Side-chain edits in a nanobody modelled against a bacterial oxidoreductase

The target was a bacterial NADPH-dependent oxidoreductase: MLKIAIIIGSTRPGRRGEAVAQWVHEIAQKRSDAIFEIVDIADFNLPLYDEPNPPMFAKYTKPHTLAWSEAINSYDGFVFVTPEYNHAISGALKNAIDFLFNEWKNKAAGIVSYGGGTGGARAAENLRLILGELHVADVRAQVTLSLFTDFENFSILKPAPRQEANANTLFDEVIAWSGALKPLR

The binder began as this nanobody, numbered sequentially along its chain: QVQLVESGGGVVQPGRSLRLSCAASGSISNILNMGWYRQAPGKQRELVASIDSEDGSTNYADSVKGRFTISRDNSKNTMYLQMNSLKPEDTAVYYCYAEVRVPIGGGGSIIRTYWGQGTQVTVSS

Predicted structure:
């Protein structure tokens, strides 16, 4: 059975990414066609990128890199949960992505973004460029959660009813494409 | 690794009560929360109730609020679901689950879900 990581792509105190990832996971737990696990980048305590060798060579030296590598390598696909910070993904997520290379390759990913009126769509497009370099197949379906329509008082996650259907479309595509890519690994 | 064993399922008449138990064993110190899902034939699983391991806060599906109560006995590492005023639509296989923080070397961790094998509850009219 395929294993999919729901990656919490922010680390600041008070981040909404915890609630968003929990909501994604609750929908995923209703399914029996893949295993979904939450992977919180905060739990890995990654400093700013500190490896002496390029990630492509997989010559990691730091315990935090080895732990992060082991976790990411164990998954067949990803669902990235990311805020939009300054029209991009969070710096913390970019840093976590930069630590690895081969562990991402030949896997599919879906994007769940959140932010202002566009629901983090600019961060999602930023992430698609990054995933292209890493040989990750970003699926077409996405979830965009607007602070104006999917949250109460800009803080309490209350997704519009159709967002669950959008999440399930995302899961269908991530599972299908991750399965298609698995033979390449 | 965590192992979960359910018990207490059975066949009952509408309006009666059942109490489900879920015993946890293994690496149980890192359990973050526990709860119950149920699955009727031909339907998706649905969350029934959950309980947070740290503060004991509970959550219930709207369909069971006021009728079901989740609780935990830490001395026995056992979670319970008291199901009162049972209805035919409560008929399902009930699965206990636990979300566990699994340490990885270098200080990292992931959150993993463990499942029981399920126990059948049948409410026949």
């Amino acid at each position: 059975m395929l294993k999919i990581a729901i990656i919490i792509g922010s680390t600041r105190p008070g981040r909404r990414g915890e609630a968003v990832a929990q909501w994604v996971h609750e929908i995923a737990q209703k399914r029996s066609d893949a295993i979904f696990e939450i992977v919180d980048i905060a739990d890995f305590n990654l400093p700013l990128y500190d490896e002496p060798n390029p990630p492509m060579f997989a010559k990691y030296t730091k315990p935090h890199t080895l732990a992060w590598s082991e976790a990411i390598n164990s998954y067949d696909g990803f669902v990235f949960v990311t805020p939009e910070y300054n029209h991009a993904i969070s710096g913390a997520l970019k840093n976590a992505i930069d630590f690895l290379f081969n562990e991402w390759k030949n896997k599919a990913a879906g994007i769940v973004s959140y932010g202002g009126g566009t629901g983090g769509a600019r961060a999602a497009e930023n992430l698609r460029l990054i995933l292209g370099e890493l040989h990750v197949a970003d699926v077409r379906a996405q979830v965009t959660l607007s602070l104006f329509t999917d949250f109460e008082n800009f803080s309490i996650l209350k997704p519009a009813p159709r967002q669950e259907a959008n999440a399930n479309t995302l899961f269908d595509e991530v599972i299908a494409w991750s399965g298609a890519l698995k033979p390449l690994r | 690794q965590v192992q979960l064993v359910e018990s207490g399922g059975g066949v009952v008449q509408p309006g009666r009560s059942l109490r489900l138990s879920c015993a946890a064993s293994g690496s149980i110190s890192n359990i973050l929360n526990m709860g119950w899902y149920r699955q009727a034939p031909g339907k998706q699983r649905e969350l029934v109730a959950s309980i947070d391991s740290e503060d004991g806060s509970t959550n219930y599906a709207d369909s069971v609020k006021g009728r079901f109560t989740i609780s935990r006995d830490n001395s026995k590492n056992t979670m319970y679901l008291q199901m009162n005023s049972l209805k035919p639509e409560d008929t399902a296989v009930y699965y206990c689950y636990a979300e566990v923080r699994v340490p990885i070397g270098g200080g990292g961790s992931i959150i993993r879900t463990y499942w029981g094998q399920g126990t059948q509850v049948t409410v026949s009219s």

No experiment underlies the structures or binding outcomes described here; all are computed predictions.

In the first trial, with Ile111Tyr/Thr113Tyr present, the binder's predicted hold on the target loosened greatly. Both positions lie in the binder's CDR3 loop, where Ile111 had formed a backbone-to-backbone hydrogen bond with Ile38 in a target strand, and Thr113 a hydrogen bond with Gln29 in a target helix. The edited binder could not be placed reliably on the target. The aromatic rings may have been too bulky, although neither could be blamed separately. The starting design remained the baseline.

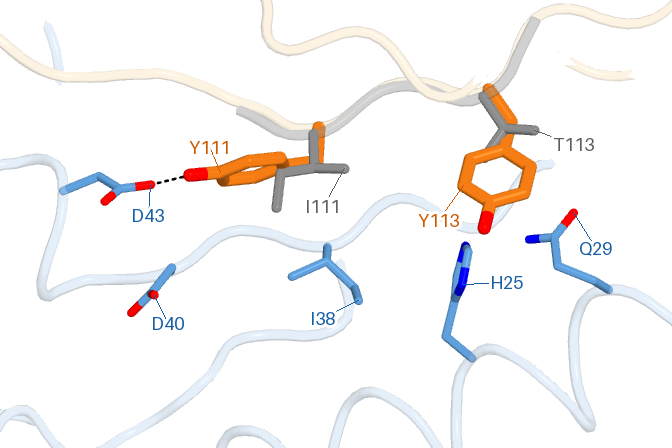
Ile111Tyr/Thr113Tyr near target His25, Gln29 and Ile38, with old side chains in gray, new ones in orange and target residues in blue. Each close-up shows one of several predicted models, with close polar atoms joined by dashes; the text counts only contacts that most of the models share.

Once the binder acquired Gly106Pro, the modelled complex became far more stable. Gly106, also in CDR3, had only grazed target Pro63, His64 and Ala67. Proline rested against Pro63, Leu66 and Ala67 on that helix, and the backbone of binder Gly105 gained a hydrogen bond to target Glu70. Replacing glycine probably both supplied nonpolar surface and restrained a flexible stretch of the loop. This design became the baseline.

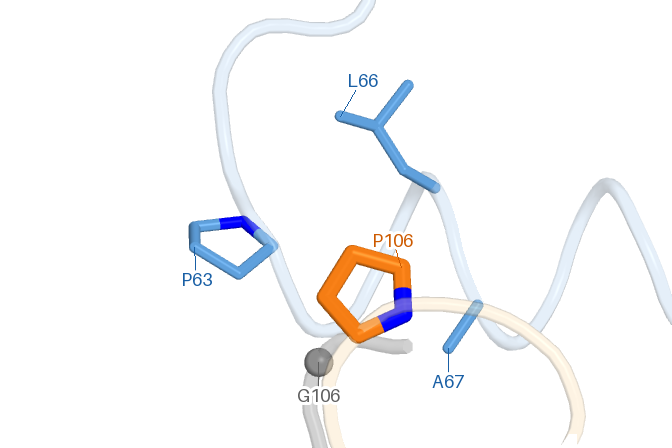
Gly106Pro beside target Pro63, Leu66 and Ala67.

The next trial introduced Gly107Val/Thr113Asp, and predicted affinity worsened. Binder Gly107 had scarcely met target Asp43, whereas valine lay against Pro63 and His64. Aspartate at 113 kept a hydrogen bond to target Gln29 and added one to His25. The added contacts did not explain the decline. Valine may have strained the loop, or aspartate's charge may have been costly to bury. Both edits were dropped.

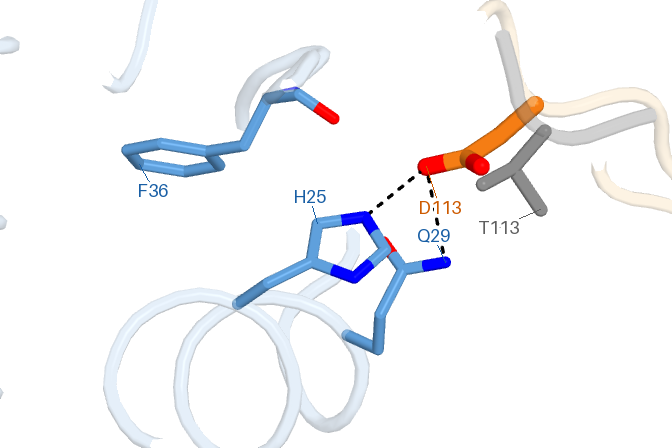
Thr113Asp with target His25, Gln29 and Phe36.

With Arg101Tyr/Ile104Val in CDR3, the binder was expected to hold the target more loosely. Arg101 had formed a salt bridge with target Asp43, which the uncharged tyrosine only brushed. Binder Ile104 had lain against target Phe44, Glu70 and Ala71, and the shorter valine retained just the latter two. Either loss could have contributed, and the baseline stood.

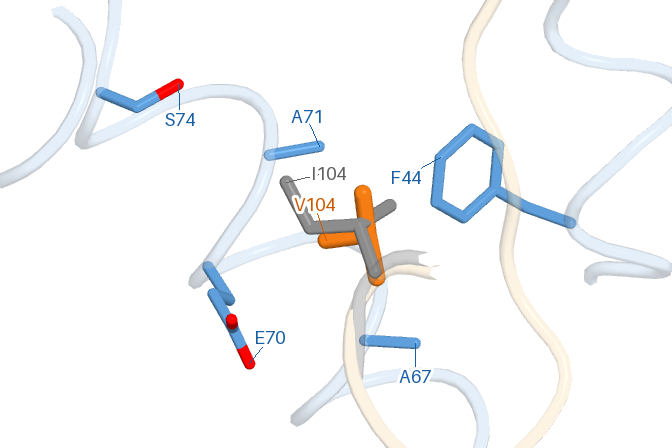
Ile104Val among target Phe44, Ala67, Glu70 and Ala71.

When the binder acquired Ser109Trp, the computed complex became less stable. Serine at this CDR3 position had made only glancing contact with target Asp43 and Phe44, and tryptophan did no more despite its size. The salt bridge between binder Arg101 and Asp43 disappeared, suggesting that the large ring disturbed its neighbour while offering nothing in return. Serine was retained.

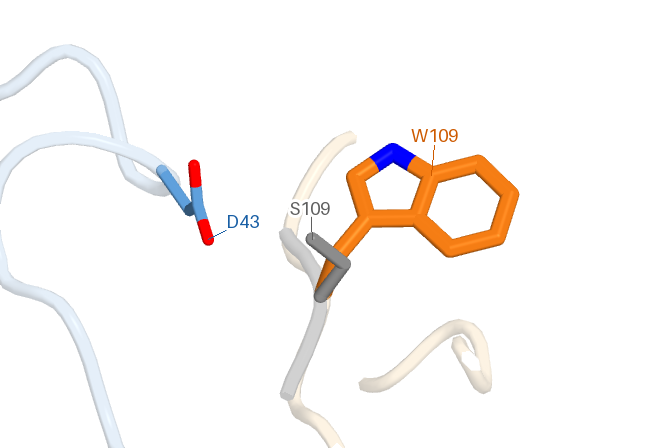
Ser109Trp next to target Asp43.

Arg101Pro came next, and predicted affinity fell sharply. Proline made no lasting contact with the target, so the salt bridge to Asp43 was lost, and the backbone hydrogen bond between binder Ile111 and target Ile38 went with it. Like tyrosine, proline removed the positive charge facing an acidic residue, and its constrained backbone may also have distorted the loop. The edit was discarded.

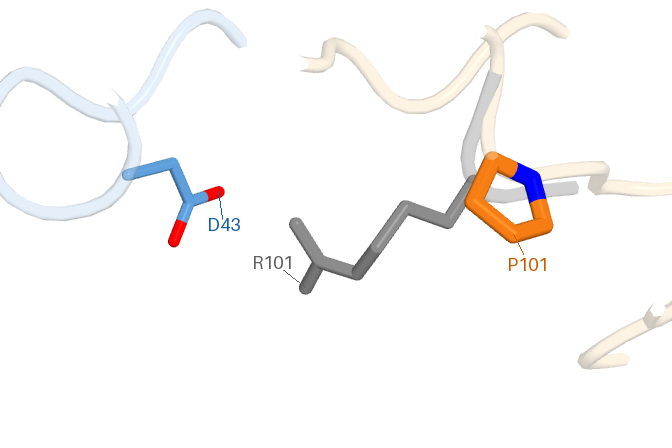
Arg101Pro and target Asp43.

With Ser109Ala present, the binder's modelled hold stayed about the same. Alanine skimmed target Asp43 and Phe44 just as serine had. The serine hydroxyl therefore seemed dispensable, and another small side chain served equally well. With no gain, the baseline kept Ser109.

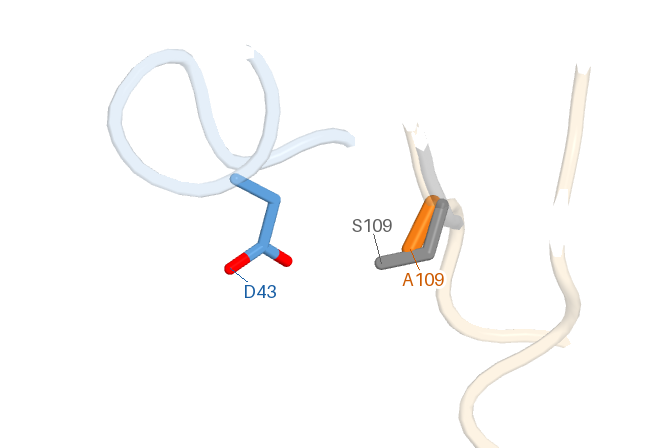
Ser109Ala next to target Asp43.

After the binder took on Ser109Gly/Ile111Val, the complex was predicted to be much less stable. Glycine remained at the fringe of target Asp43 and Phe44. Ile111 had both leaned on target Ile38 and hydrogen-bonded to its backbone, but valine only grazed Glu37 and Ile38. Binder Ile104 lost target Phe44, Gly105 lost its bond to Glu70, and Pro106 lost Leu66. New contacts from Ile104 to target Ala67 and from framework Arg45 to target Ser32 evidently did not compensate. The loop appeared to have shifted, and neither edit was kept.

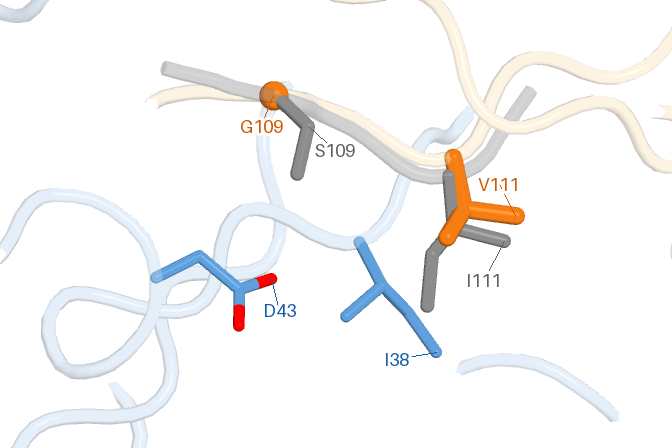
Ser109Gly/Ile111Val with target Ile38 and Asp43.

The following trial combined Ile104Tyr/Ser109Phe, and computed affinity worsened greatly. Tyrosine kept the isoleucine's contacts with target Phe44, Glu70 and Ala71 and added Ala67, while phenylalanine pressed against Asp43. Binder Ile110 also gained target Phe44, and Arg45 gained Ser32. However, the Arg101 salt bridge, the Gly105 hydrogen bond and the contact of Pro106 with target Leu66 all vanished. The rings seemed to gain surface at the expense of better-matched interactions, and the baseline was unchanged.

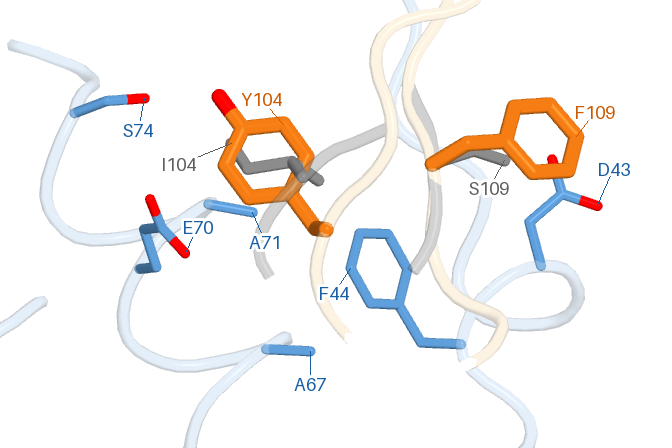
Ile104Tyr/Ser109Phe among target Asp43, Phe44, Ala67, Glu70 and Ala71.

With Ile104Val/Ser109Tyr in place, the binder's predicted hold loosened. Valine again gave up target Phe44 while keeping Glu70 and Ala71, and tyrosine lay against Asp43, which serine had hardly reached. The result fitted the other aromatic residues tried at 109, although the valine's share could not be separated. The pair was set aside.

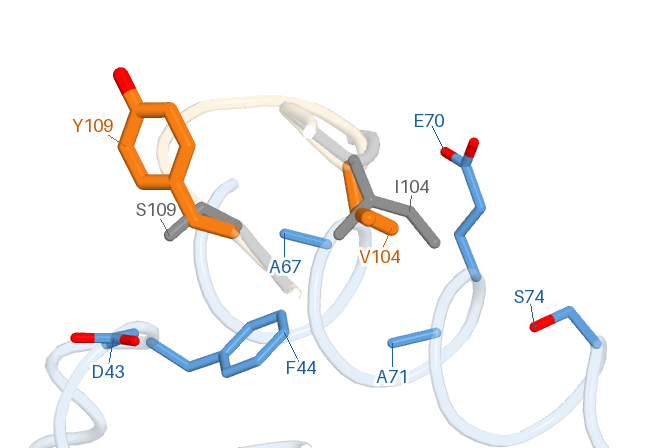
Ile104Val/Ser109Tyr among target Asp43, Phe44, Ala67, Glu70 and Ala71.

When the binder acquired Ser109Gly alone, the modelled complex became far less stable. The position's faint contacts with target Asp43 and Phe44 were unchanged. Yet binder Gly105 lost its bond to target Glu70, and Pro106 lost both Leu66 and Ala67, while Ile104 picked up Ala67. Since alanine had been tolerated, glycine's extra backbone freedom probably unsettled the loop. This edit could by itself have accounted for the large decline with Ser109Gly/Ile111Val. Serine stayed.

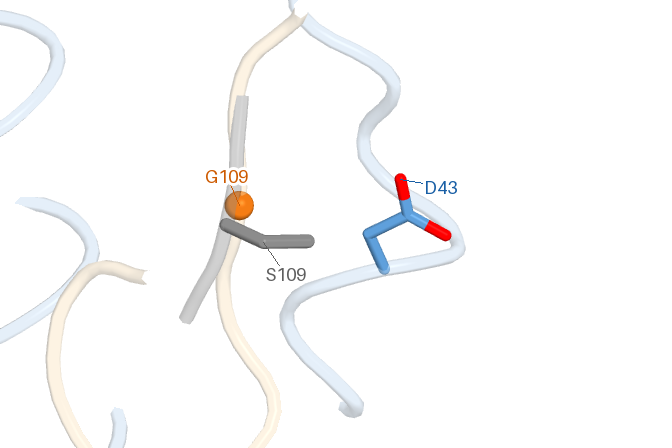
Ser109Gly next to target Asp43.

Ile104Val/Ile110Val was then tried, and predicted affinity improved. Val104 kept target Glu70 and Ala71 and lost Phe44, as before. In CDR3, Ile110 had lightly brushed target Glu37, Ile38, Val39, Phe44, Ala71 and Tyr75, whereas valine settled against Val39 in the strand. The smaller branched side chain may have fitted this largely nonpolar patch more snugly. Neither edit was tested alone, so the credit belonged to the pair, which was carried into the new baseline.

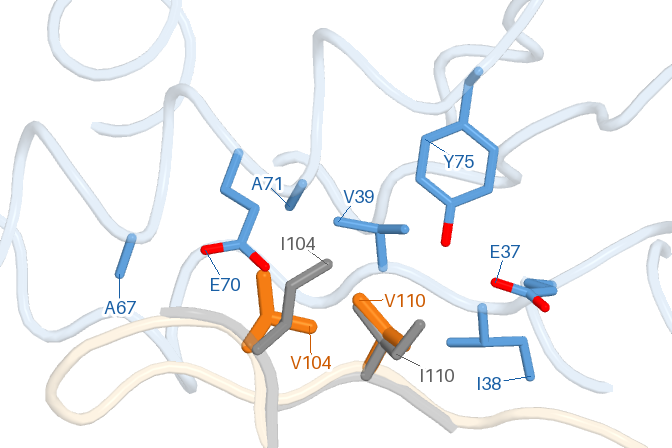
Ile104Val/Ile110Val among target Glu37, Ile38, Val39, Glu70, Ala71 and Tyr75.

With Pro106Met present, the binder's expected hold was essentially maintained. Methionine only skimmed target Pro63 and Ala67, where proline had rested against both and Leu66, and binder Gly105 lost its bond to Glu70. Binder Val104, however, gained target Phe44 and Ala67, which may have offset those losses. The earlier advantage over glycine thus did not seem to require proline's ring. The baseline kept Pro106.

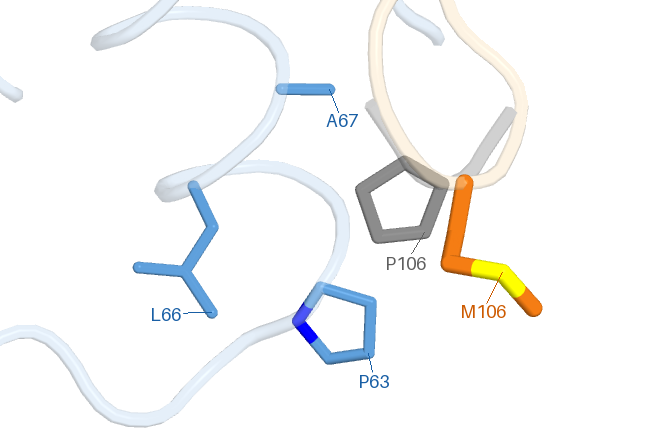
Pro106Met beside target Pro63, Leu66 and Ala67.

Once the binder acquired Thr113Leu, the computed complex was much less stable. Threonine had both touched target Gln29 and hydrogen-bonded to it. Leucine lay against His25 and Gln29 but could offer no side-chain hydrogen bond to either. This polar site appeared to suit a small, neutral hydroxyl side chain, consistent with the declines in the pairs containing tyrosine or aspartate here. Threonine was retained.

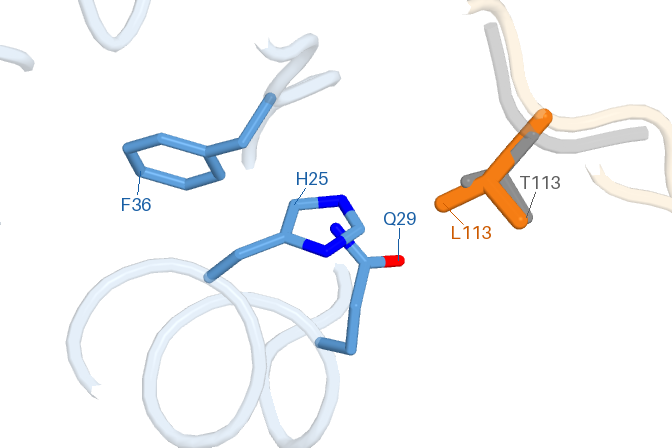
Thr113Leu with target His25, Gln29 and Phe36.

Val110Gly was introduced next, and predicted affinity dropped steeply. Valine had sat against target Val39, but with glycine no dependable binding arrangement emerged. Removing the side chain probably both emptied a nonpolar contact and loosened the backbone beside binder Ile111, which paired with the target strand. The edit was not adopted.

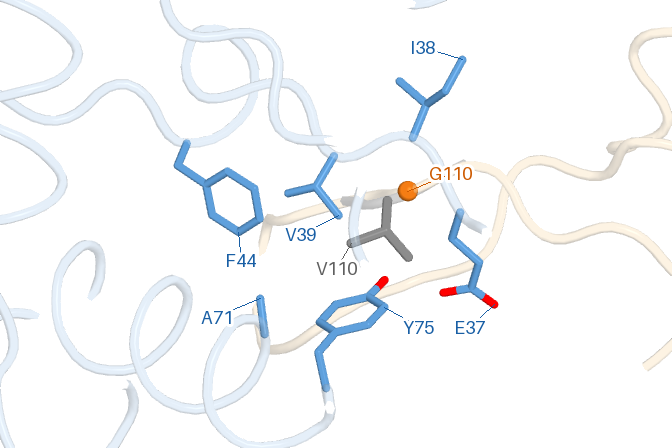
Val110Gly among target Glu37, Ile38, Val39, Phe44, Ala71 and Tyr75.

The best design overall carried Ile104Val/Gly106Pro/Ile110Val. It was predicted to bind far better than the starting nanobody, with a confidently modelled interface.

Its sequence was: QVQLVESGGGVVQPGRSLRLSCAASGSISNILNMGWYRQAPGKQRELVASIDSEDGSTNYADSVKGRFTISRDNSKNTMYLQMNSLKPEDTAVYYCYAEVRVPVGPGGSVIRTYWGQGTQVTVSS

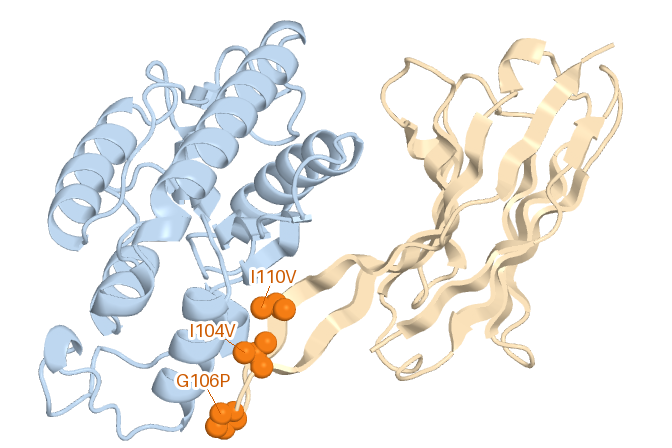
The whole final complex, with the target in pale blue, the binder in pale orange and side chains that differ from the start as orange spheres.

For this target, the predictions favored an interface carried mainly by CDR3. Along the target strand, they favored valine at binder position 110 against Val39, paired with valine at 104 against helical Glu70 and Ala71, and retention of Ile111 with its backbone bond to Ile38. Position 106, facing target Pro63, Leu66 and Ala67, did best with proline or methionine. The polar sites suited a positive Arg101 opposite target Asp43 and a small, neutral Thr113 bonded to Gln29, while position 109 called for serine or alanine. Other binder contacts were present in both the starting and best designs but went untested: Glu99 with target His25, Arg112 with Glu37, and framework Tyr37, Gln44 and Arg45 with Gln29 to Arg31. The predictions argued against glycine at 106, 109 or 110, aromatic residues at 109, proline at 101 and leucine at 113, and against adding contact surface at the cost of the loop's existing salt bridge and hydrogen bonds.